Side-chain edits in a nanobody against NAD(P)H-hydrate epimerase

The target was NAD(P)H-hydrate epimerase from Anaerococcus prevotii: MLVVDSKTMKKIDQYAIDVLKVPSICLVERAALAVIKNINLEKRTSFAIVVGVGNNGADGLAIARNLLAMGKYVEIYIVGDLTKQSQDFKLNLDSCKRLTDKIFEPKSIEDLAIMERNLEEVSTIIDAIFGTGLNRTVGGMQSYMISLINRTMKYTISVDIPSGLDGDSGRNWGEVVDSDLIISMQIMKRGVYEKSHFKDKCIVEDIGIPQKAIRAIL

The starting nanobody, numbered sequentially along its chain, was: QVQLVESGGGLVQPGGSLRLSCAASGFSFSDGRIKAMGWFRQAPGQGLEAVAAILLKRGKTYYADSVKGRFTISRDNSKNTLYLQMNSLRAEDTAVYYCAASRLLIIFYVEAVSYWGQGTLVTVSS

In silico complex, binder last:
């Protein structure tokens, strides 16, 4: 089984995009479909998608867009500075805005009280707050949302890596999402591999990174 | 009207034990209005520190690293009372202990606390 650190995974991604000309939005879409493939949609029909503004959040918004297209109930919760959003994030956010008005940016404890009530009514939470590259203690609103997800005890699927976990060492940077399922994109991340409780809940999915990119870097 | 009344504080020697109680009124532990309860403490000249919390519906408990293994939070739904069993007490455990209740699951953050008790003093001293 292949396992990579964050630096190596970034090189593989960049090679696929820059050298092999795989459009990044195609990788985002494949990642979203890979997560959805692992959801029992007959049983799980209502979703809260919690996204940061980085690449993991772009995957989360693509998941939300696809679930909305399938007629599922979806709420989207954004944490972070939207002026720093990626183009892939922006494209999927713009589309989500045309599909639903249930897109929220909690900024206060009062907003979190509303979010908590809403979370009690969904069957499934999608964690897309942080991916690989986390290297400092999580604080502020991101910390509150991770804590809230865990305290609801709702079935939680993490995109790529549980938010709050170090992608390389498996070190906790504060509270970590207590995921029931982890869908790692293309290659398992070392931080997940190093923690048996997360490793046992991890499925690695092909998102269309060509083997040529993997072989070039590994 | 939600009220929280702490009791069980006092003077104890290092290595000793105390059990704090928090009698709650104005809600039931089972009615879903309050989602979490816990204990905070404030040592002289220090800020508030979260000590332990319990989610009332499912009974899941959480502890600060400084007290893990020594303190046990529990509750008795029939008496509407929260407890903190404090064992192996140390001088640094000296503080006023506050019972806290939250309408939110994230009680470990002071900002999320909805109701406070008046506090009970615990002094650990030779």

All structures and binding outcomes described here were computed predictions, and none was measured.

The first candidate put serine in place of the binder's Arg33, aspartate in place of both Arg103 and Ser114, and phenylalanine in place of Tyr109. Only Tyr109, in CDR3, had made substantial contact, hydrogen bonding to target Ser143 and resting on Tyr144 and Ser147. The candidate scored below the starting design. It could not be placed reliably on the target, and no single edit could be blamed.

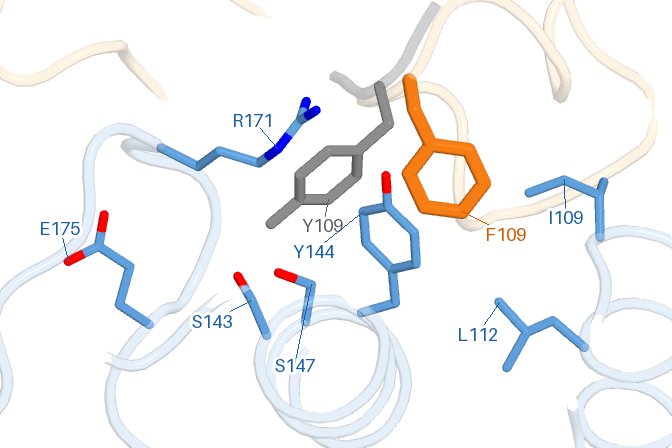
Phenylalanine in place of Tyr109 near target Ser143, Tyr144 and Ser147, with the old side chain gray, the new one orange and target residues blue. Each close-up shows one of several predicted models, with close polar atoms joined by dashes; some don't hold up in repeat predictions, and the text doesn't count them.

Next came serine in place of Gly32, a CDR1 residue without steady contact, and tryptophan in place of Arg58, which lay in CDR2 against target Met153. Predicted binding improved, and both edits were kept. Ser32 stayed free, while Trp58 met Met153, plausibly because a broad ring suits methionine's nonpolar side chain. Elsewhere, binder Lys35 gained a salt bridge to target Glu116, and Tyr109 a hydrogen bond to target Ser147. The edits' contributions could not be separated.

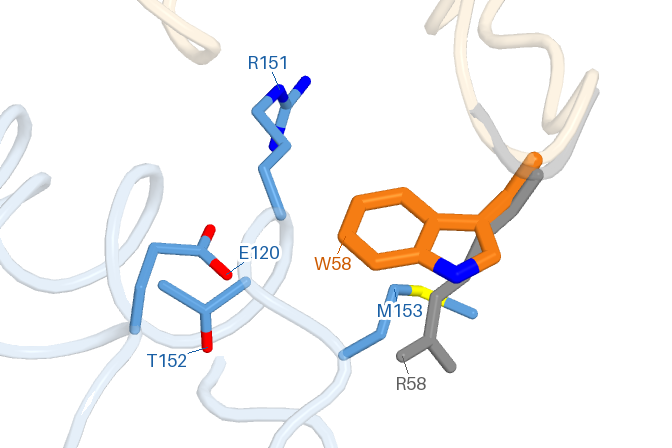
Tryptophan in place of Arg58 near target Arg151, Thr152 and Met153.

Asparagine in place of Lys35 was combined with tyrosine in place of Ile106 and valine in place of both Tyr109 and Ala112. Lys35 and Tyr109 had made the polar contacts just described, Ile106 had nestled among target Leu112, Ser147 and Leu148, and Ala112 had grazed target Ile109. This candidate scored far below the best design so far. No dependable pose emerged, perhaps because several contact points were disturbed at once.

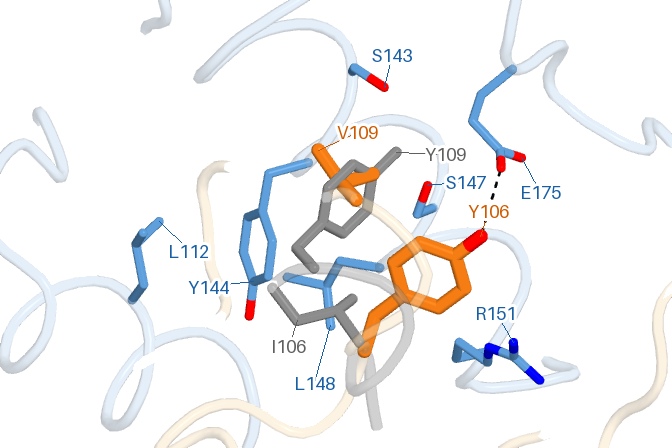
Tyrosine in place of Ile106 and valine in place of Tyr109 near target Leu112, Tyr144, Ser147 and Leu148.

Histidine was tried in place of Tyr109, which had hydrogen bonded to target Ser143 and Ser147 and leaned on Tyr144. The edit was predicted to weaken binding. The pose was uncertain, but a smaller, more polar ring may have covered this helix less well.

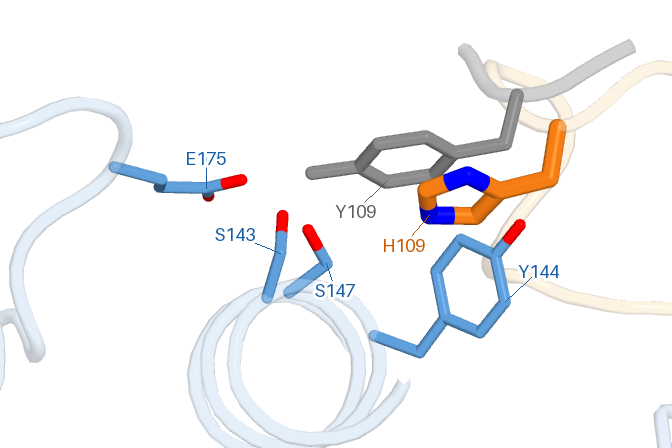
Histidine in place of Tyr109 near target Ser143, Tyr144 and Ser147.

Another candidate had tyrosine in place of Leu105. This CDR3 leucine had fitted among target Glu116, Arg151 and Thr152, its backbone hydrogen bonded to Glu116. Predicted binding was reduced. No clear pose was found, and the longer, rigid ring may have crowded the space between the target's helices.

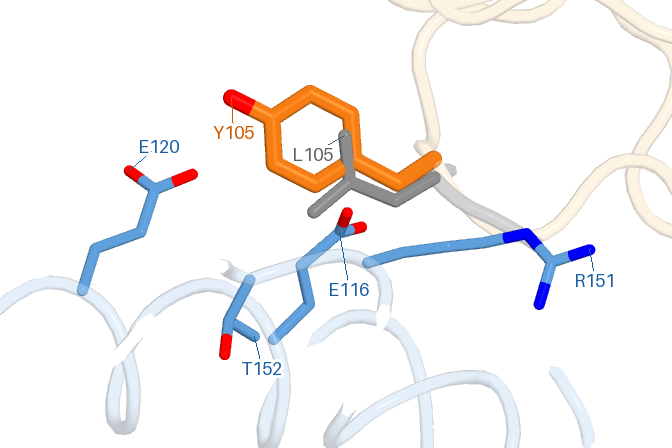
Tyrosine in place of Leu105 near target Glu116, Arg151 and Thr152.

Tyrosine then went in place of neighboring Leu104, which had rested on target Ala113. The candidate underperformed in silico. Tyr104 reached target Ile109 as well, but binder Glu111 lost that residue and Tyr109 lost target Ser147. Binder Ala50, Ala53 and Tyr62 now touched target Trp173, suggesting that the larger ring had shifted the whole nanobody.

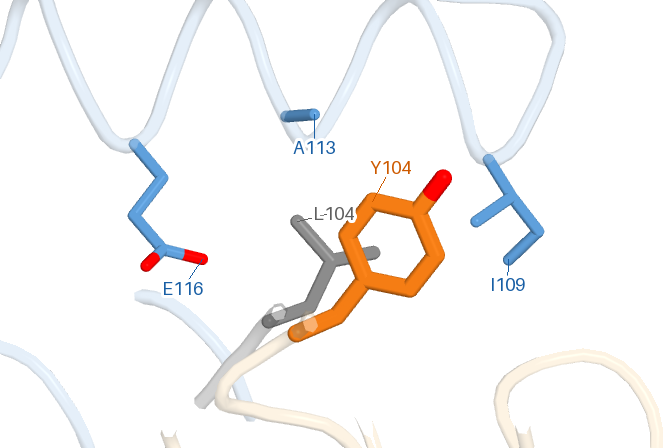
Tyrosine in place of Leu104 near target Ile109, Ala113 and Glu116.

Phenylalanine in place of Tyr109 was tested alone, removing the hydroxyl from a residue that had hydrogen bonded to target Ser143 and Ser147. It scored slightly above the best design so far and was carried forward. The ring still lay on target Tyr144 and Ser147. The hydrogen bonds had apparently added little, as can happen when a hydroxyl must give up water to form them.

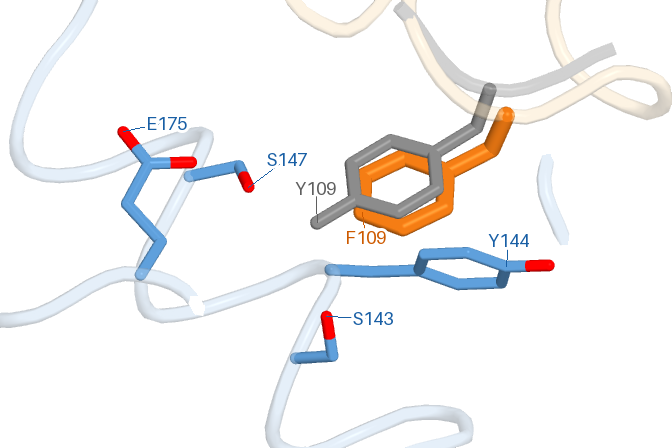
Phenylalanine in place of Tyr109 near target Ser143, Tyr144 and Ser147.

Tyrosine in place of Phe108, which had only brushed target Arg151, was paired with leucine in place of Phe109, the ring on target Tyr144 and Ser147. This candidate was predicted to bind more weakly. Tyr108 hydrogen bonded to target Ser147 and lay against Arg151, and Trp58 reached target Thr152, but Leu109 retained only Tyr144. The new contacts may not have repaid the loss of the ring.

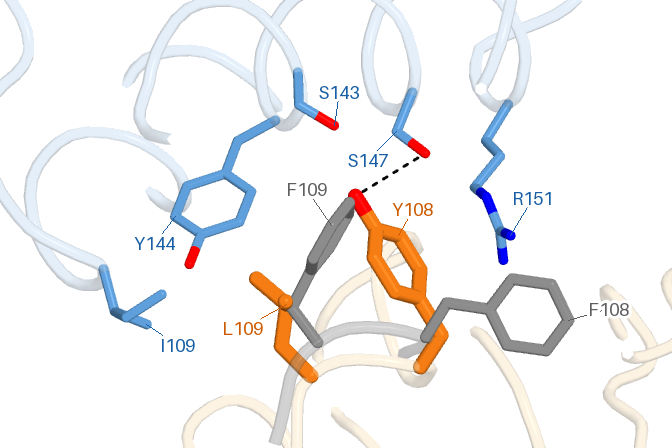
Tyrosine in place of Phe108 and leucine in place of Phe109 near target Tyr144, Ser147 and Arg151.

A single edit put tyrosine in place of Ile106, the residue seated among target Leu112, Ser147 and Leu148. Predicted binding was greatly reduced. There was no trustworthy pose to inspect, but this leucine-lined patch probably could not accommodate a large ring with a polar tip.

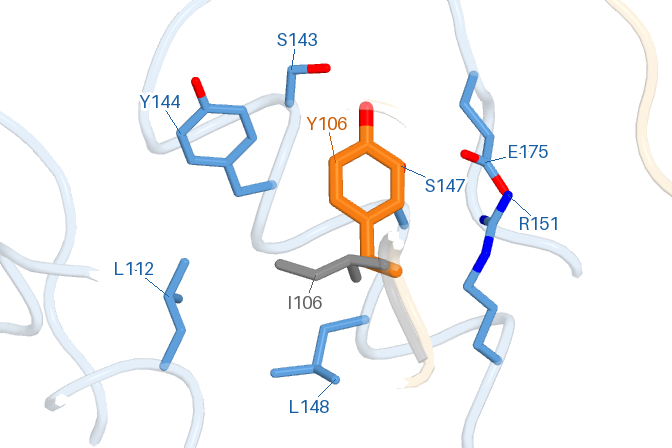
Tyrosine in place of Ile106 near target Leu112, Ser147 and Leu148.

Proline in place of Lys35, the salt-bridge partner of target Glu116, came with tyrosine in place of Trp58, which had covered target Met153. Predicted binding was essentially unchanged, and neither edit was kept. Pro35 hardly reached Glu116, Tyr58 stayed on Met153, and binder Ile106 traded target Leu112 for Tyr144. Unless the edits offset each other, the lysine's bridge had been worth little.

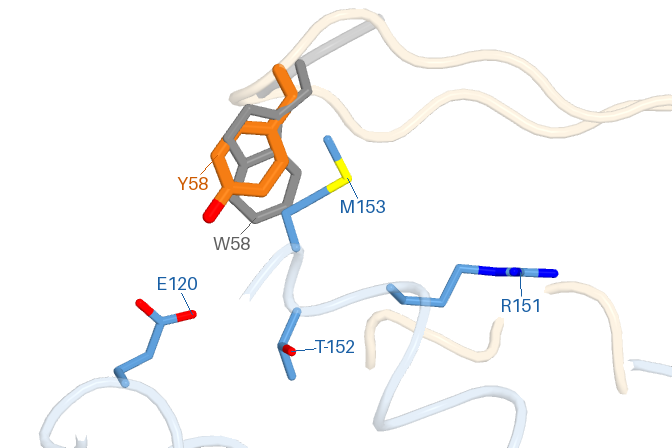
Tyrosine in place of Trp58 near target Arg151, Thr152 and Met153.

Arginine was then put in place of Lys35, still paired with target Glu116, and methionine in place of Phe108, at the fringe of target Arg151. The candidate outperformed the best design so far in silico and replaced it. Arg35 bridged target Glu116 and Glu120 while lying against the like-charged Arg117. Met108 made no lasting contact, and Ile106 again exchanged target Leu112 for Tyr144. Arginine's broad charged group may have suited the adjacent carboxylates, although the edit was not isolated.

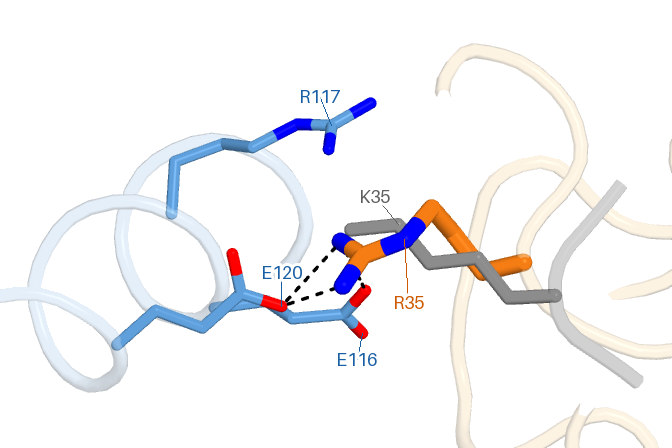
Arginine in place of Lys35 near target Glu116, Arg117 and Glu120.

The following candidate carried asparagine in place of Leu105 and tryptophan in place of Phe109. The leucine had touched target Glu116, Arg151 and Thr152, and the phenylalanine target Ser143, Tyr144 and Ser147. Together the edits were predicted to weaken binding sharply. The pose was unresolved, and either a polar amide in the leucine's seat or an oversized ring could have been responsible.

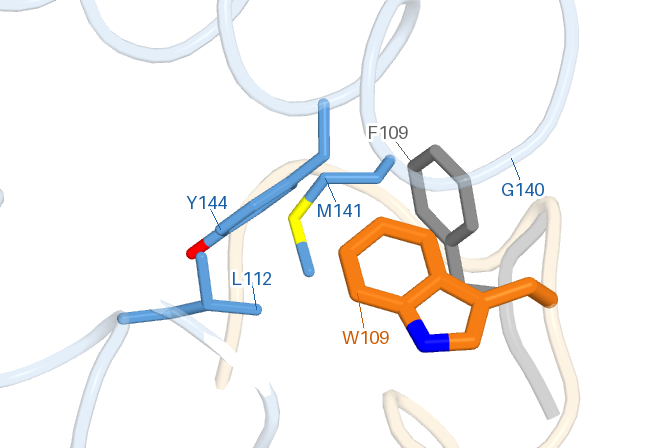
Tryptophan in place of Phe109 near target Leu112, Gly140, Met141 and Tyr144, with the old binder laid onto the new pose.

Lysine in place of Arg35, isoleucine in place of both Leu55 and Leu105, and tyrosine in place of Phe109 were tried together. Arg35 had bridged the target's glutamates, both leucines had touched target Arg151, and Phe109 had covered target Ser143, Tyr144 and Ser147. The combination scored below the best design so far. Lys35 bridged only Glu120, Ile55 lost steady contact, and Tyr109 formed no hydrogen bond, although Ile105 kept its contacts and added target Leu148. Binder Ile106 and Glu111 also lost their links to Tyr144, so small losses may have accumulated.

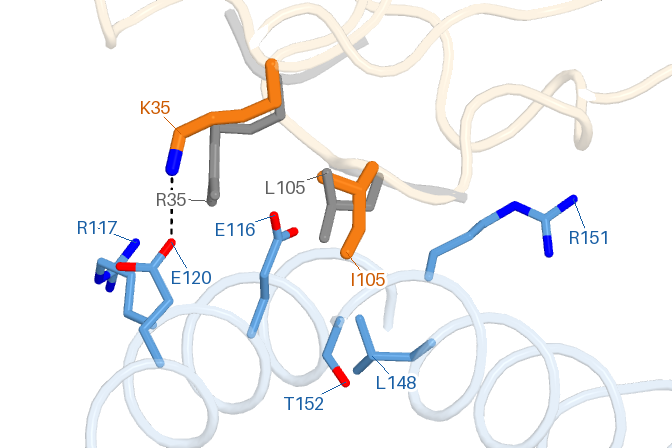
Isoleucine in place of Leu105 and lysine in place of Arg35 near target Glu116, Glu120, Leu148 and Arg151.

Valine in place of Glu111 was accompanied by asparagine in place of Ser114. In CDR3, the glutamate had touched target Ile109 and hydrogen bonded to Tyr144, while the serine had no regular partner. The pair underperformed in silico. Val111 touched the same residues without the hydrogen bond, Asn114 stayed free, and Phe109 lost target Ser143. Either lost contact might have mattered.

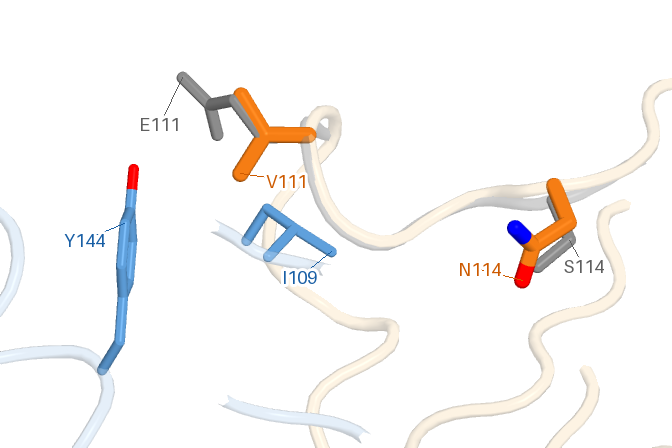
Valine in place of Glu111 and asparagine in place of Ser114, shown with target Ile109 and Tyr144.

Valine in place of Glu111, the partner of target Ile109 and Tyr144, was also tried alone. It was predicted to weaken binding. The same contact changes recurred, suggesting that in this setting nonpolar contact did not make up for the glutamate's hydrogen bond.

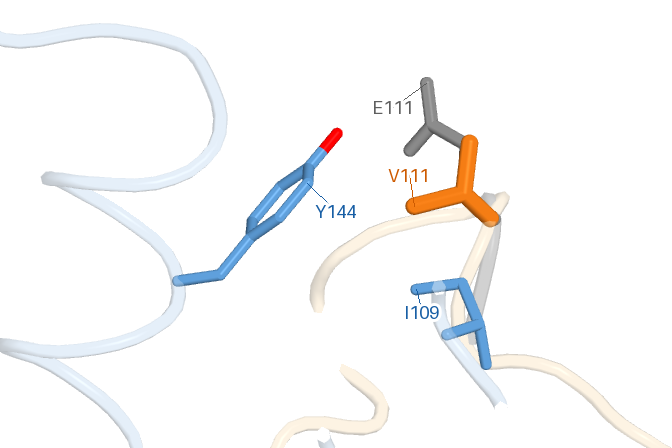
Valine in place of Glu111 near target Ile109 and Tyr144.

Aspartate in place of Arg33 reversed the charge of a CDR1 residue that had skimmed target Arg117. The candidate scored about level with the best design so far and was set aside. Asp33 also stayed marginal, probably too loosely engaged for opposite charges to help. Binder Phe109 lost target Ser143 and Glu111 its bond to target Tyr144, at no evident cost.

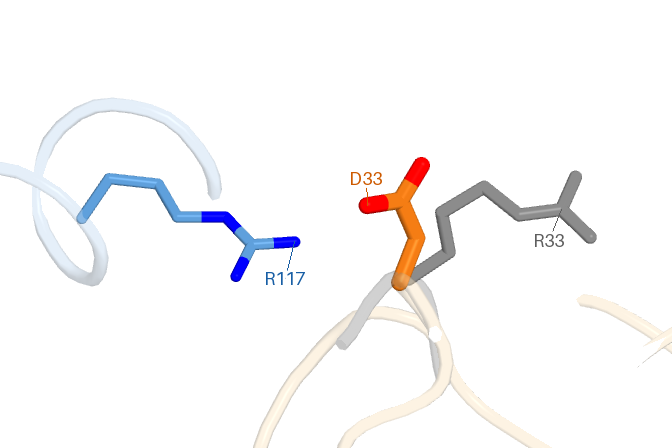
Aspartate in place of Arg33 near target Arg117.

Lysine in place of Arg35, which had spanned target Glu116 and Glu120, was joined by tyrosine in place of Trp58, which had lain on target Met153. Predicted binding was reduced. Lys35 held only Glu116, Tyr58 kept Met153, and Ile106 lost target Tyr144. Since Tyr58 had earlier been part of a neutral pair, losing the arginine seemed the likelier cause.

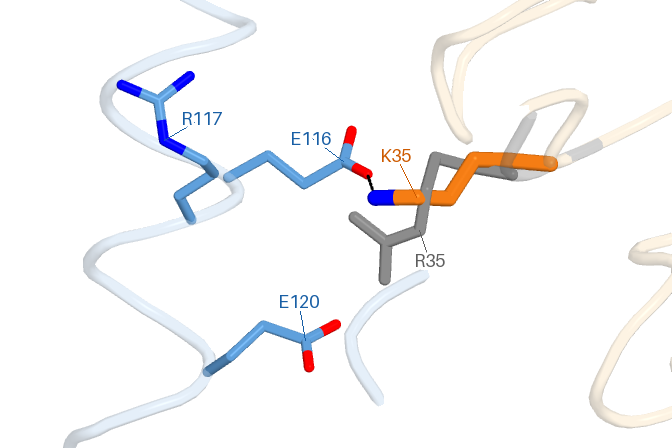
Lysine in place of Arg35 near target Glu116, Arg117 and Glu120.

One candidate combined aspartate in place of Arg33, arginine in place of Lys60, proline in place of Val110 and valine in place of Glu111. Of the old residues, only Glu111 had been steadily engaged, with target Ile109 and Tyr144. The candidate was predicted to bind more tightly, and all four edits were kept. Arg60, in CDR2, lay against target Met153, Val111 touched Ile109 and Tyr144, and Asp33 and Pro110 stayed free. Proline may have stiffened CDR3 in a shape that suited valine, which had been unfavorable alone, but the gain could be credited only to the group.

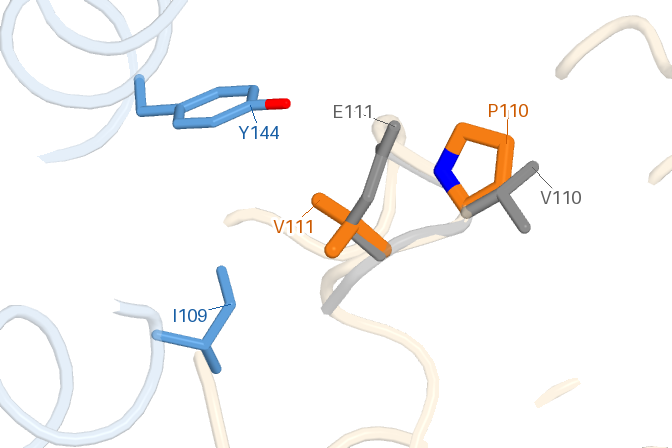
Valine in place of Glu111 and proline in place of Val110, shown with target Ile109 and Tyr144.

Phenylalanine was put back in place of Met108, which had made glancing contact with target Arg151. Predicted binding improved slightly, and the edit was retained. Phe108 had no steady partner on the target, so the contacts did not explain the gain.

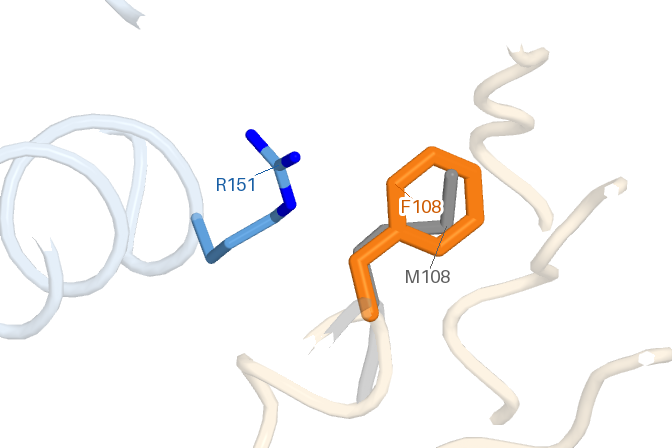
Phenylalanine in place of Met108, shown with target Arg151.

That candidate was the best overall and scored far above the starting design, with a moderately confident predicted interface. Its sequence was: QVQLVESGGGLVQPGGSLRLSCAASGFSFSDSDIRAMGWFRQAPGQGLEAVAAILLKWGRTYYADSVKGRFTISRDNSKNTLYLQMNSLRAEDTAVYYCAASRLLIIFFPVAVSYWGQGTLVTVSS

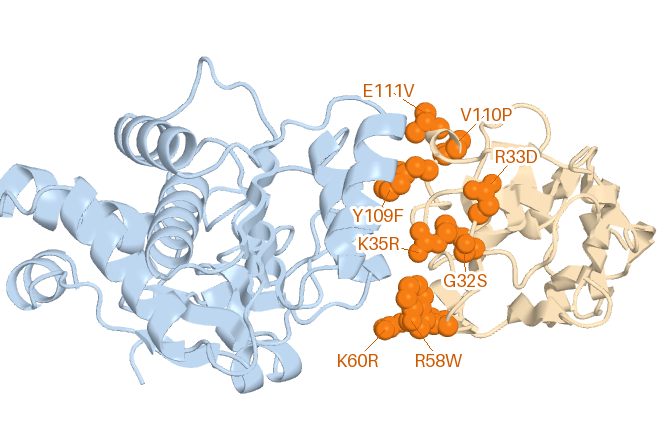
The whole final complex, with the target pale blue, the binder pale orange and the side chains that differ from the start as orange spheres.

The predictions favored a largely nonpolar CDR3 laid across the target's helices. Binder Leu104 rested on target Ala113 and Glu116, Leu105 sat among target Glu116, Arg151 and Thr152 with a backbone hydrogen bond to Glu116, and Ile106 covered target Tyr144, Ser147 and Leu148. These positions did best with their original branched aliphatic side chains. Binder position 109 favored a six-membered aromatic ring against target Tyr144 and Ser147, with phenylalanine slightly ahead of tyrosine.

Around that core, the favored combinations had binder Arg35 facing target Glu116 and Glu120, Trp58 and Arg60 on target Met153, and Leu55 and Tyr62 on target Arg151. The predictions argued against tyrosine at binder positions 104, 105 and especially 106, against histidine at 109, and against valine at 111 without its accompanying edits. Valine, leucine and tryptophan at 109 and asparagine at 105 appeared only in combinations that scored lower, so the case against each was less direct.